# Minibinder variants against a DUF86 domain-containing protein

The target is a DUF86 domain-containing protein from Hyphomicrobiales.

Target sequence: MVRRSDVVIEEILDPIMLIEQELVGHTQASFATALFLQRGTERSLEIISEAVRHLPDALLEMRPEIAWSDVRSIGNRIRHEYWRVDPALIWSIVMDDLPALRAAVEDLLRRSRA

Starting binder sequence: SEEEDEAEAAEAENAYGEEDEKIFAKLKKEEPELYKELMAEVDNLVELAKDMEPLARFRKLKRQKMFAIEGGFDEDAVKASIALVYKKLKEQ

The two are predicted to dock like this:
Amino acid sequence: MVRRSDVVIEEILDPIMLIEQELVGHTQASFATALFLQRGTERSLEIISEAVRHLPDALLEMRPEIAWSDVRSIGNRIRHEYWRVDPALIWSIVMDDLPALRAAVEDLLRRSRA
Amino acid sequence: SEEEDEAEAAEAENAYGEEDEKIFAKLKKEEPELYKELMAEVDNLVELAKDMEPLARFRKLKRQKMFAIEGGFDEDAVKASIALVYKKLKEQ
């Protein structure tokens, strides 16, 4: 079953925007104690990771600077049934990686509508 | 609308009651580590919200509630926790 790329791209962009909105005003220290925010952010990252798996390689190749294999594996990196999820890892993904991903996904959305 | 949010905010600020106390009593007995984590999170949310204007506070806590439920917390436990945040904010 082939899903529309613009719909899949919005399923990536929406949780990115939600994370960024909710983290306004937070620091690494305040995030480390924000239990609800941590768990919601983890879930949003899992949604992003899964949605990227549904994009065709031809679209991903338009933005080759993004390590798409790393994006597709985010859920595996943060989800460990036997270990606590490290808030510092979640924070680093959000602060270091999401801005470039957002810009790339916004570009892909624009291209998918053209 | 702002009017709907204001009415909803007023209702939320007075939501804490007997059902919430029963939820916490059950959690404290059956899942003491989760209870402890939720009480710490309640205190964290009180600190986050204490200096916010009432409507902004309501909108923030509503998003936090949704975020927690989607993150896998039990809905009744989250609702009780948010209601407790409002109760503690009144006590300040």

All structures and binding effects described here are inferred by computation rather than measured.

## 1. S81M

Binder residue S81, on helix 5, only grazes target F36. The change to methionine seems to hurt predicted binding, so the starting sequence remains the working design.

M81 rests against target F36, but binder L38 loses its own contact with that ring. The long side chain may be displacing an existing partner instead of filling empty space.

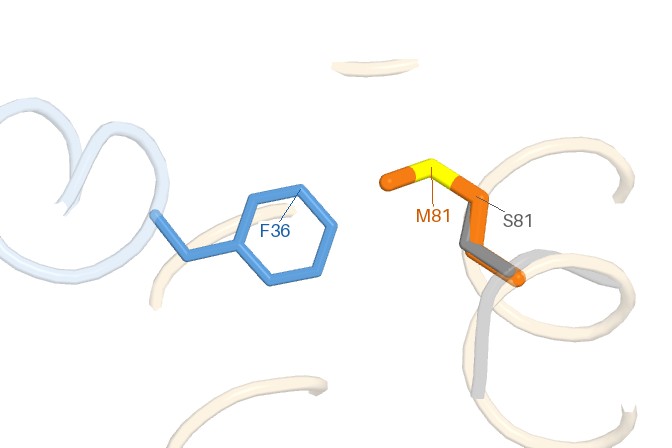
S81M beside target F36, with the old side chain gray, the new one orange and target residues blue. Dashes in these pictures mark polar contacts in a single prediction; some don't hold up in repeat predictions, and the text doesn't count them.

## 2. E41L and K60R

Binder E41, on helix 3, lies against target A34, L35 and F36 and hydrogen-bonds to the backbone of the latter two. Binder K60, on helix 4, forms a salt bridge and a backbone hydrogen bond with target E22. With leucine and arginine in their places, predicted affinity falls sharply, and neither mutation is kept.

The variant cannot be placed reliably on the target. Leucine's side chain cannot accept hydrogen bonds, which is a plausible cause, although K60R may contribute.

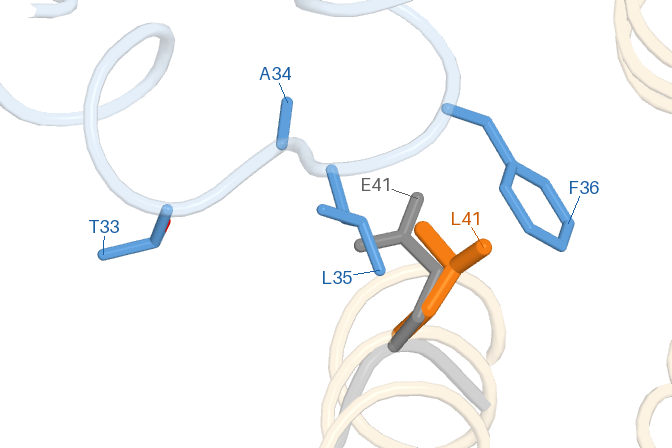
E41L superimposed on the earlier design's pose, with target T33, A34, L35 and F36.

## 3. Q64L

Binder Q64, on helix 4, hydrogen-bonds to target E22. Replacing it with leucine is expected to strengthen the complex, and Q64L enters the working design.

L64 gives up the hydrogen bond and settles against target F36 and L37. Covering these nonpolar side chains probably repays more than the glutamine's hydrogen bond, for which water competes.

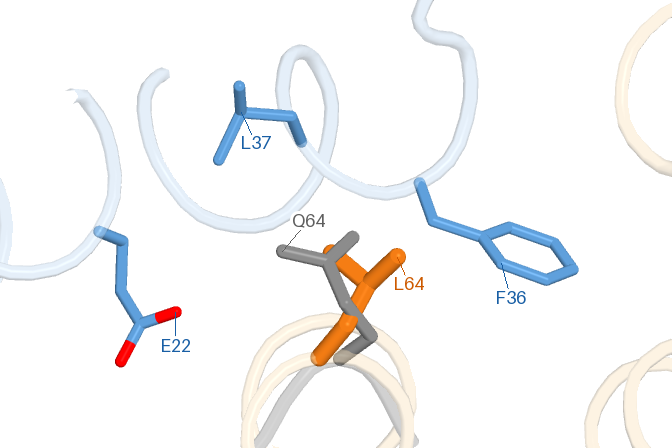
Q64L with target E22, F36 and L37.

## 4. F67L

Binder F67, on helix 4, spans target L18, E22, L37, G40 and T41. The leucine variant is predicted to bind about as tightly as the working design and is not adopted.

L67 still reaches target L18, E22 and G40, but not L37 or T41. Binder L64 loses target F36, while binder K60 and R63 add contacts with target E22. These shifts may cancel, and an aromatic ring appears dispensable here.

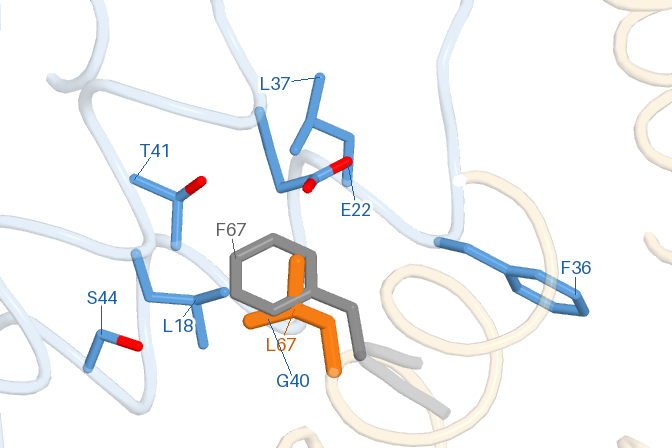
F67L among target L18, E22, F36, L37, G40, T41 and S44.

## 5. E41D and L64V

Both mutations shorten a binder side chain: E41, which lies along target A34, L35 and F36, and L64, which touches target F36 and L37. The modelled grip on the target loosens, and the pair is set aside.

D41 preserves the backbone hydrogen bonds but packs only against target A34, and V64 no longer reaches target L37. Reduced packing probably outweighs the contacts that binder K60 and R63 gain with target E22, though the cost of each mutation cannot be separated.

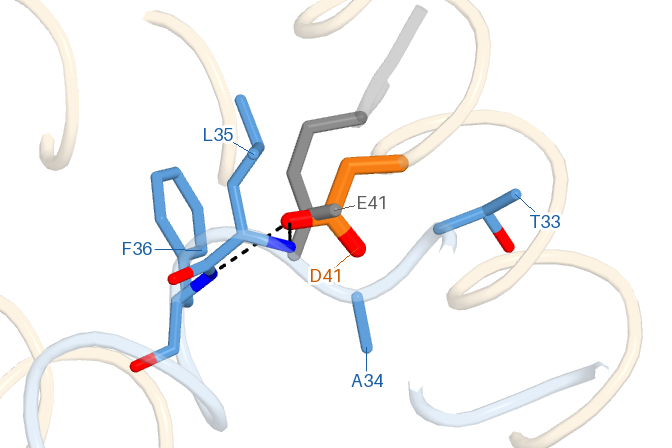
E41D with target T33, A34, L35 and F36.

## 6. S81I

In the working design, binder S81 now sits against target F36. The change to isoleucine seems to do nothing for predicted binding, so serine stays.

I81 meets the same ring, and binder K60 and R63 gain contacts with target E22. Unlike methionine, isoleucine leaves the contact made by binder L38 intact, which may explain why it is tolerated.

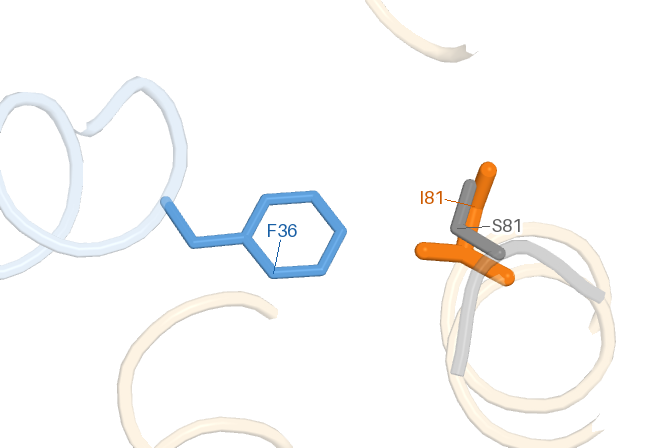
S81I beside target F36.

## 7. E37Y and E41S

Binder E37, on helix 3, only brushes target L35, whereas binder E41 supplies packing and hydrogen bonds around target F36. With tyrosine and serine in their places, computed affinity decreases, and both glutamates are retained.

Y37 makes only glancing contact with target L35 and R84. S41 hydrogen-bonds to the backbone of target T33 and L35 but loses the glutamate's packing and its bond to F36. Serine's short reach is a likely cause, although the tyrosine may share responsibility.

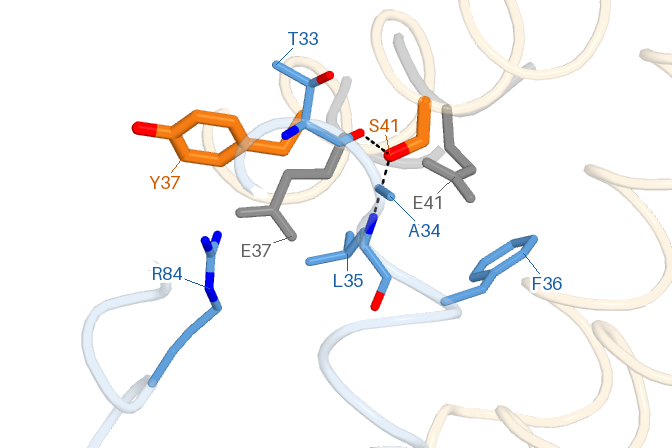
E41S and E37Y with target T33, A34, L35, F36 and R84.

## 8. L64I and A68Y

Binder L64 touches target F36 and L37, and binder A68, a turn further along helix 4, also meets F36. Introducing isoleucine and tyrosine, respectively, is expected to weaken the complex greatly, and neither is carried forward.

No dependable bound arrangement emerges. Tyrosine may be too large for the alanine's space, but the altered branching at position 64 could also matter.

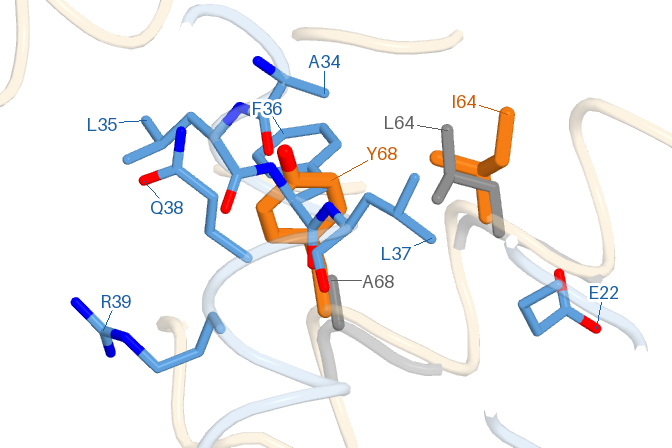
A68Y and L64I superimposed on the earlier design's pose, with target E22 and A34 through R39.

## 9. F67H

Histidine replaces binder F67, whose ring covers target L18, E22, L37, G40 and T41. The variant is predicted to bind far less tightly than the working design, which keeps phenylalanine.

Of those partners, H67 retains only L18 and G40. Since the smaller leucine is tolerated, size alone is an unlikely explanation. More probably, this largely nonpolar patch offers the polar imidazole little compensation for leaving water.

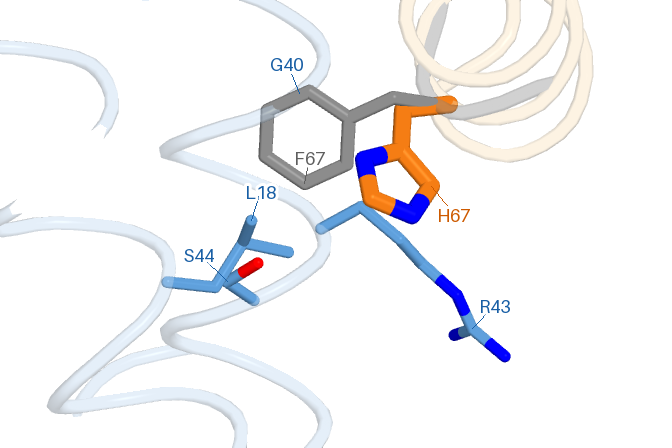
F67H, with the old binder superimposed on the new pose, beside target L18, G40, R43 and S44.

## 10. L38A

Binder L38, on helix 3, leans on target F36. When it is trimmed to alanine, the predicted grip loosens, so leucine stays.

A38 has no persistent contact with the target, and gains by binder K60 and R63 at target E22 do not make up the difference. Position 38 apparently needs enough length to reach the target's ring.

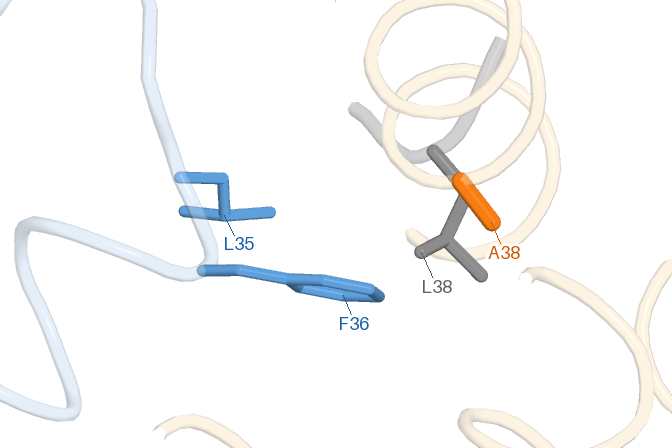
L38A with target L35 and F36.

## 11. F67M

Binder F67, lying across target L18, E22, L37, G40 and T41, becomes methionine. The change seems to help predicted binding, and F67M joins Q64L in the working design.

M67 keeps all those partners except T41. Binder K60 gains a hydrogen bond to the backbone of target E22, and binder R63 now lies against target Q21 and E22. Meanwhile, binder E41 loses target A34, and binder L64 loses target F36. A flexible, nonpolar chain may fit the patch better than a rigid ring while still reaching target L37, which leucine misses.

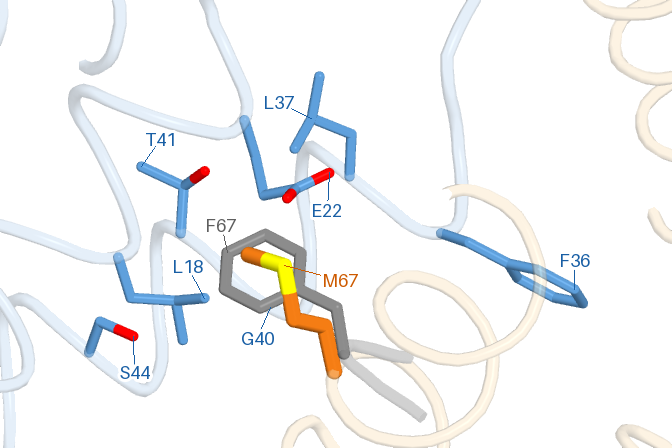
F67M among target L18, E22, F36, L37, G40, T41 and S44.

## 12. R63Q and F73L

Binder R63, on helix 4, touches target Q21 and forms a salt bridge with target E22. Binder F73, in a loop, contacts target L35, F36 and R39. With glutamine and leucine in their places, predicted affinity increases, and both mutations enter the working design.

Q63 loses the salt bridge and lies against target L18 and E22, while L73 keeps the phenylalanine's partners. Binder E41 and L64 recover target A34 and F36, respectively, as binder S81 loses F36. Smaller side chains may let the surfaces settle together, but neither mutation can be credited alone.

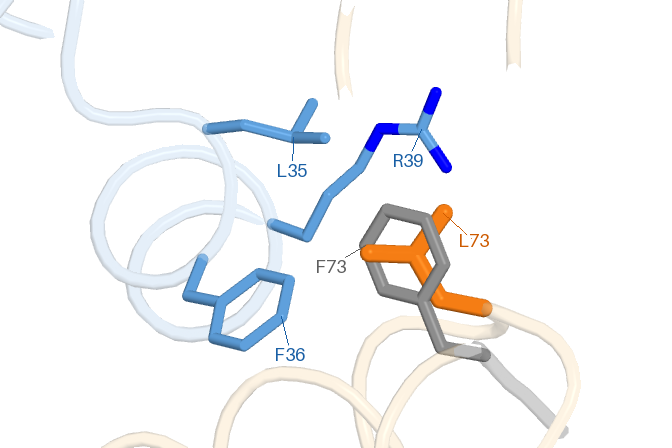
F73L with target L35, F36 and R39.

## 13. L38Y

Tyrosine replaces binder L38, a partner of target F36. The mutation is expected to leave the strength of the complex about unchanged and is not kept.

Y38 touches target L35 as well as F36. Binder E37, N44 and S81 gain contacts with target L35, T33 and F36, respectively, while binder L64 loses F36. The added contacts bring no evident benefit, suggesting that reaching the target's ring is what matters here.

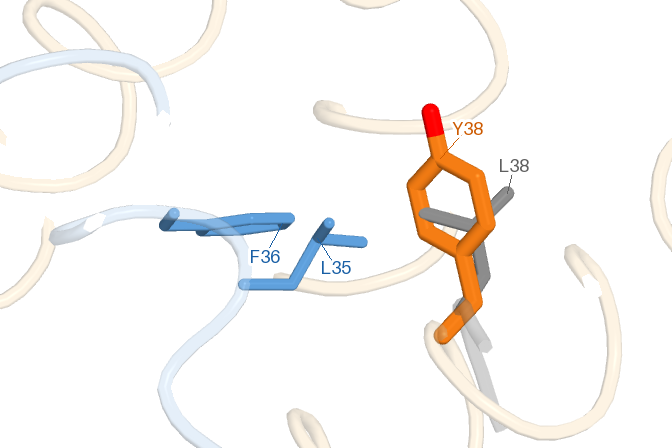
L38Y with target L35 and F36.

## 14. L64R

Binder L64, seated against target F36 and L37, becomes arginine. The variant is predicted to bind about as tightly as the working design, so leucine remains.

R64 keeps target L37 and trades F36 for a salt bridge with target E22. Binder L38 gains target L35, and binder Q63 loses target E22. Arginine's long aliphatic stem and charged tip may together match leucine's contribution, a combination the original glutamine lacks.

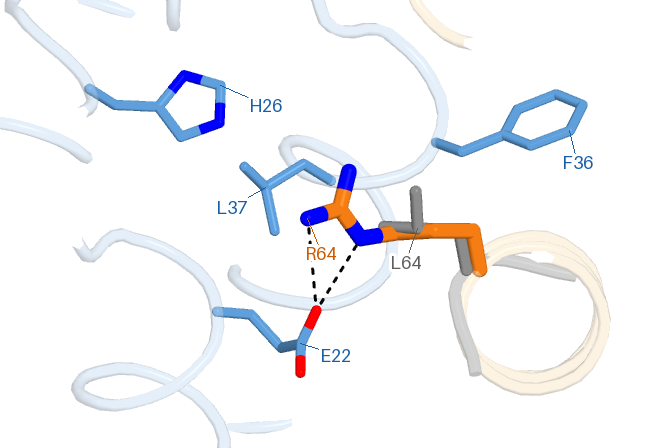
L64R with target E22, H26, F36 and L37.

## 15. A68G

Glycine removes the methyl group with which binder A68 meets target F36. The modelled grip neither tightens nor loosens appreciably, and alanine is retained.

G68 scarcely reaches the ring, and binder M67 loses contact with target L18. The methyl group appears to contribute little by itself.

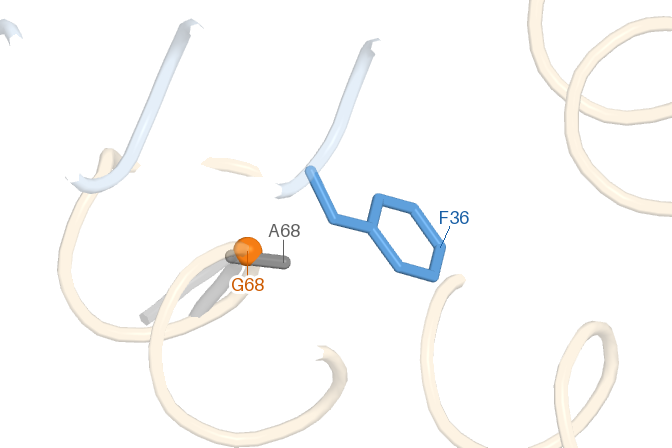
A68G beside target F36.

## 16. A68F

Binder A68, next to target F36, is enlarged to phenylalanine. The change seems to hurt predicted binding severely and is discarded.

No trustworthy pose is obtained, so contacts cannot explain the result. With glycine tolerated and the design containing tyrosine also faring badly, the likeliest reading is that position 68 has no room for an aromatic ring.

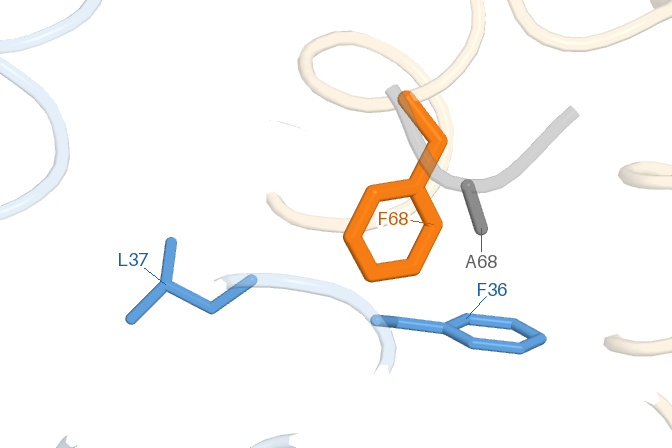
A68F superimposed on the earlier design's pose, with target F36 and L37.

## 17. E37I and E41F

In the working design, binder E37 forms a salt bridge with target R84, while binder E41 lies along target A34, L35 and F36 and makes its backbone hydrogen bonds. With isoleucine and phenylalanine in their places, computed affinity drops steeply, and the working design stands.

The variant's position on the target is uncertain. Neither new side chain can reproduce the polar interactions, and phenylalanine may also crowd the site, but their individual effects are unresolved.

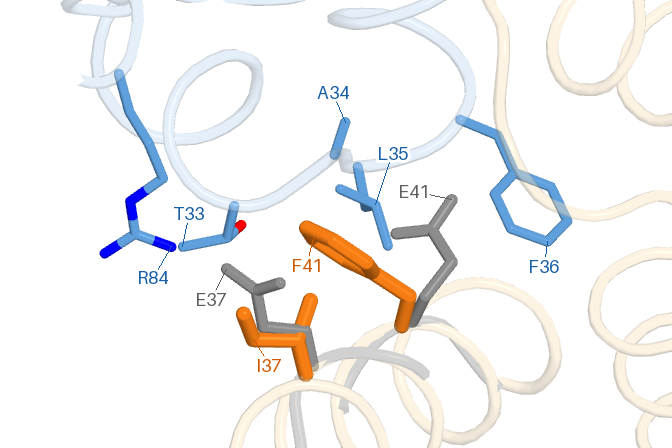
E41F and E37I superimposed on the earlier design's pose, with target T33, A34, L35, F36 and R84.

## The resulting design

The best design carries R63Q, Q64L, F67M and F73L. It is predicted to bind far better than the starting design, and its interface is modelled with confidence.

Final binder sequence: SEEEDEAEAAEAENAYGEEDEKIFAKLKKEEPELYKELMAEVDNLVELAKDMEPLARFRKLKQLKMMAIEGGLDEDAVKASIALVYKKLKEQ

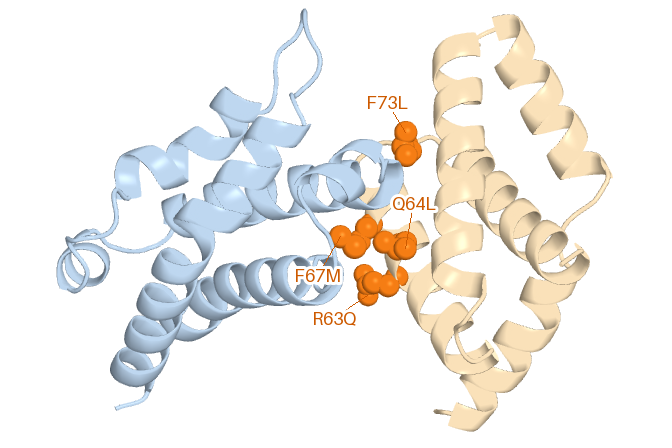
The whole final complex, with the target pale blue, the binder pale orange and side chains that differ from the start as orange spheres.

## What the target wants from a binder

The predictions favor a largely nonpolar cradle around target F36, formed by binder L38, L45, L64, A68, L73, V78 and I82. Position 38 needs reach, which leucine or tyrosine provides and alanine does not. Position 64 does better with leucine than glutamine, and arginine serves about as well as leucine. Position 68 should stay as small as alanine or glycine.

On the neighboring patch of target L18, L37 and G40, the predictions favor a nonpolar side chain at binder position 67, with methionine ahead of phenylalanine and leucine. Binder Q63 and L73 are favored as a pair.

Polar contacts border this core. Binder E41 and N44 hydrogen-bond to the target backbone, while binder K60 and E37 pair with target E22 and R84. Glutamate is the safest choice at position 41, since every design replacing it fares worse, although each also carries a second mutation.

The predictions argue against aromatic bulk at binder position 68, histidine at 67 and methionine at 81. Added bulk around target F36 brings no predicted gain, so side chains that fit the available space are preferable to larger ones.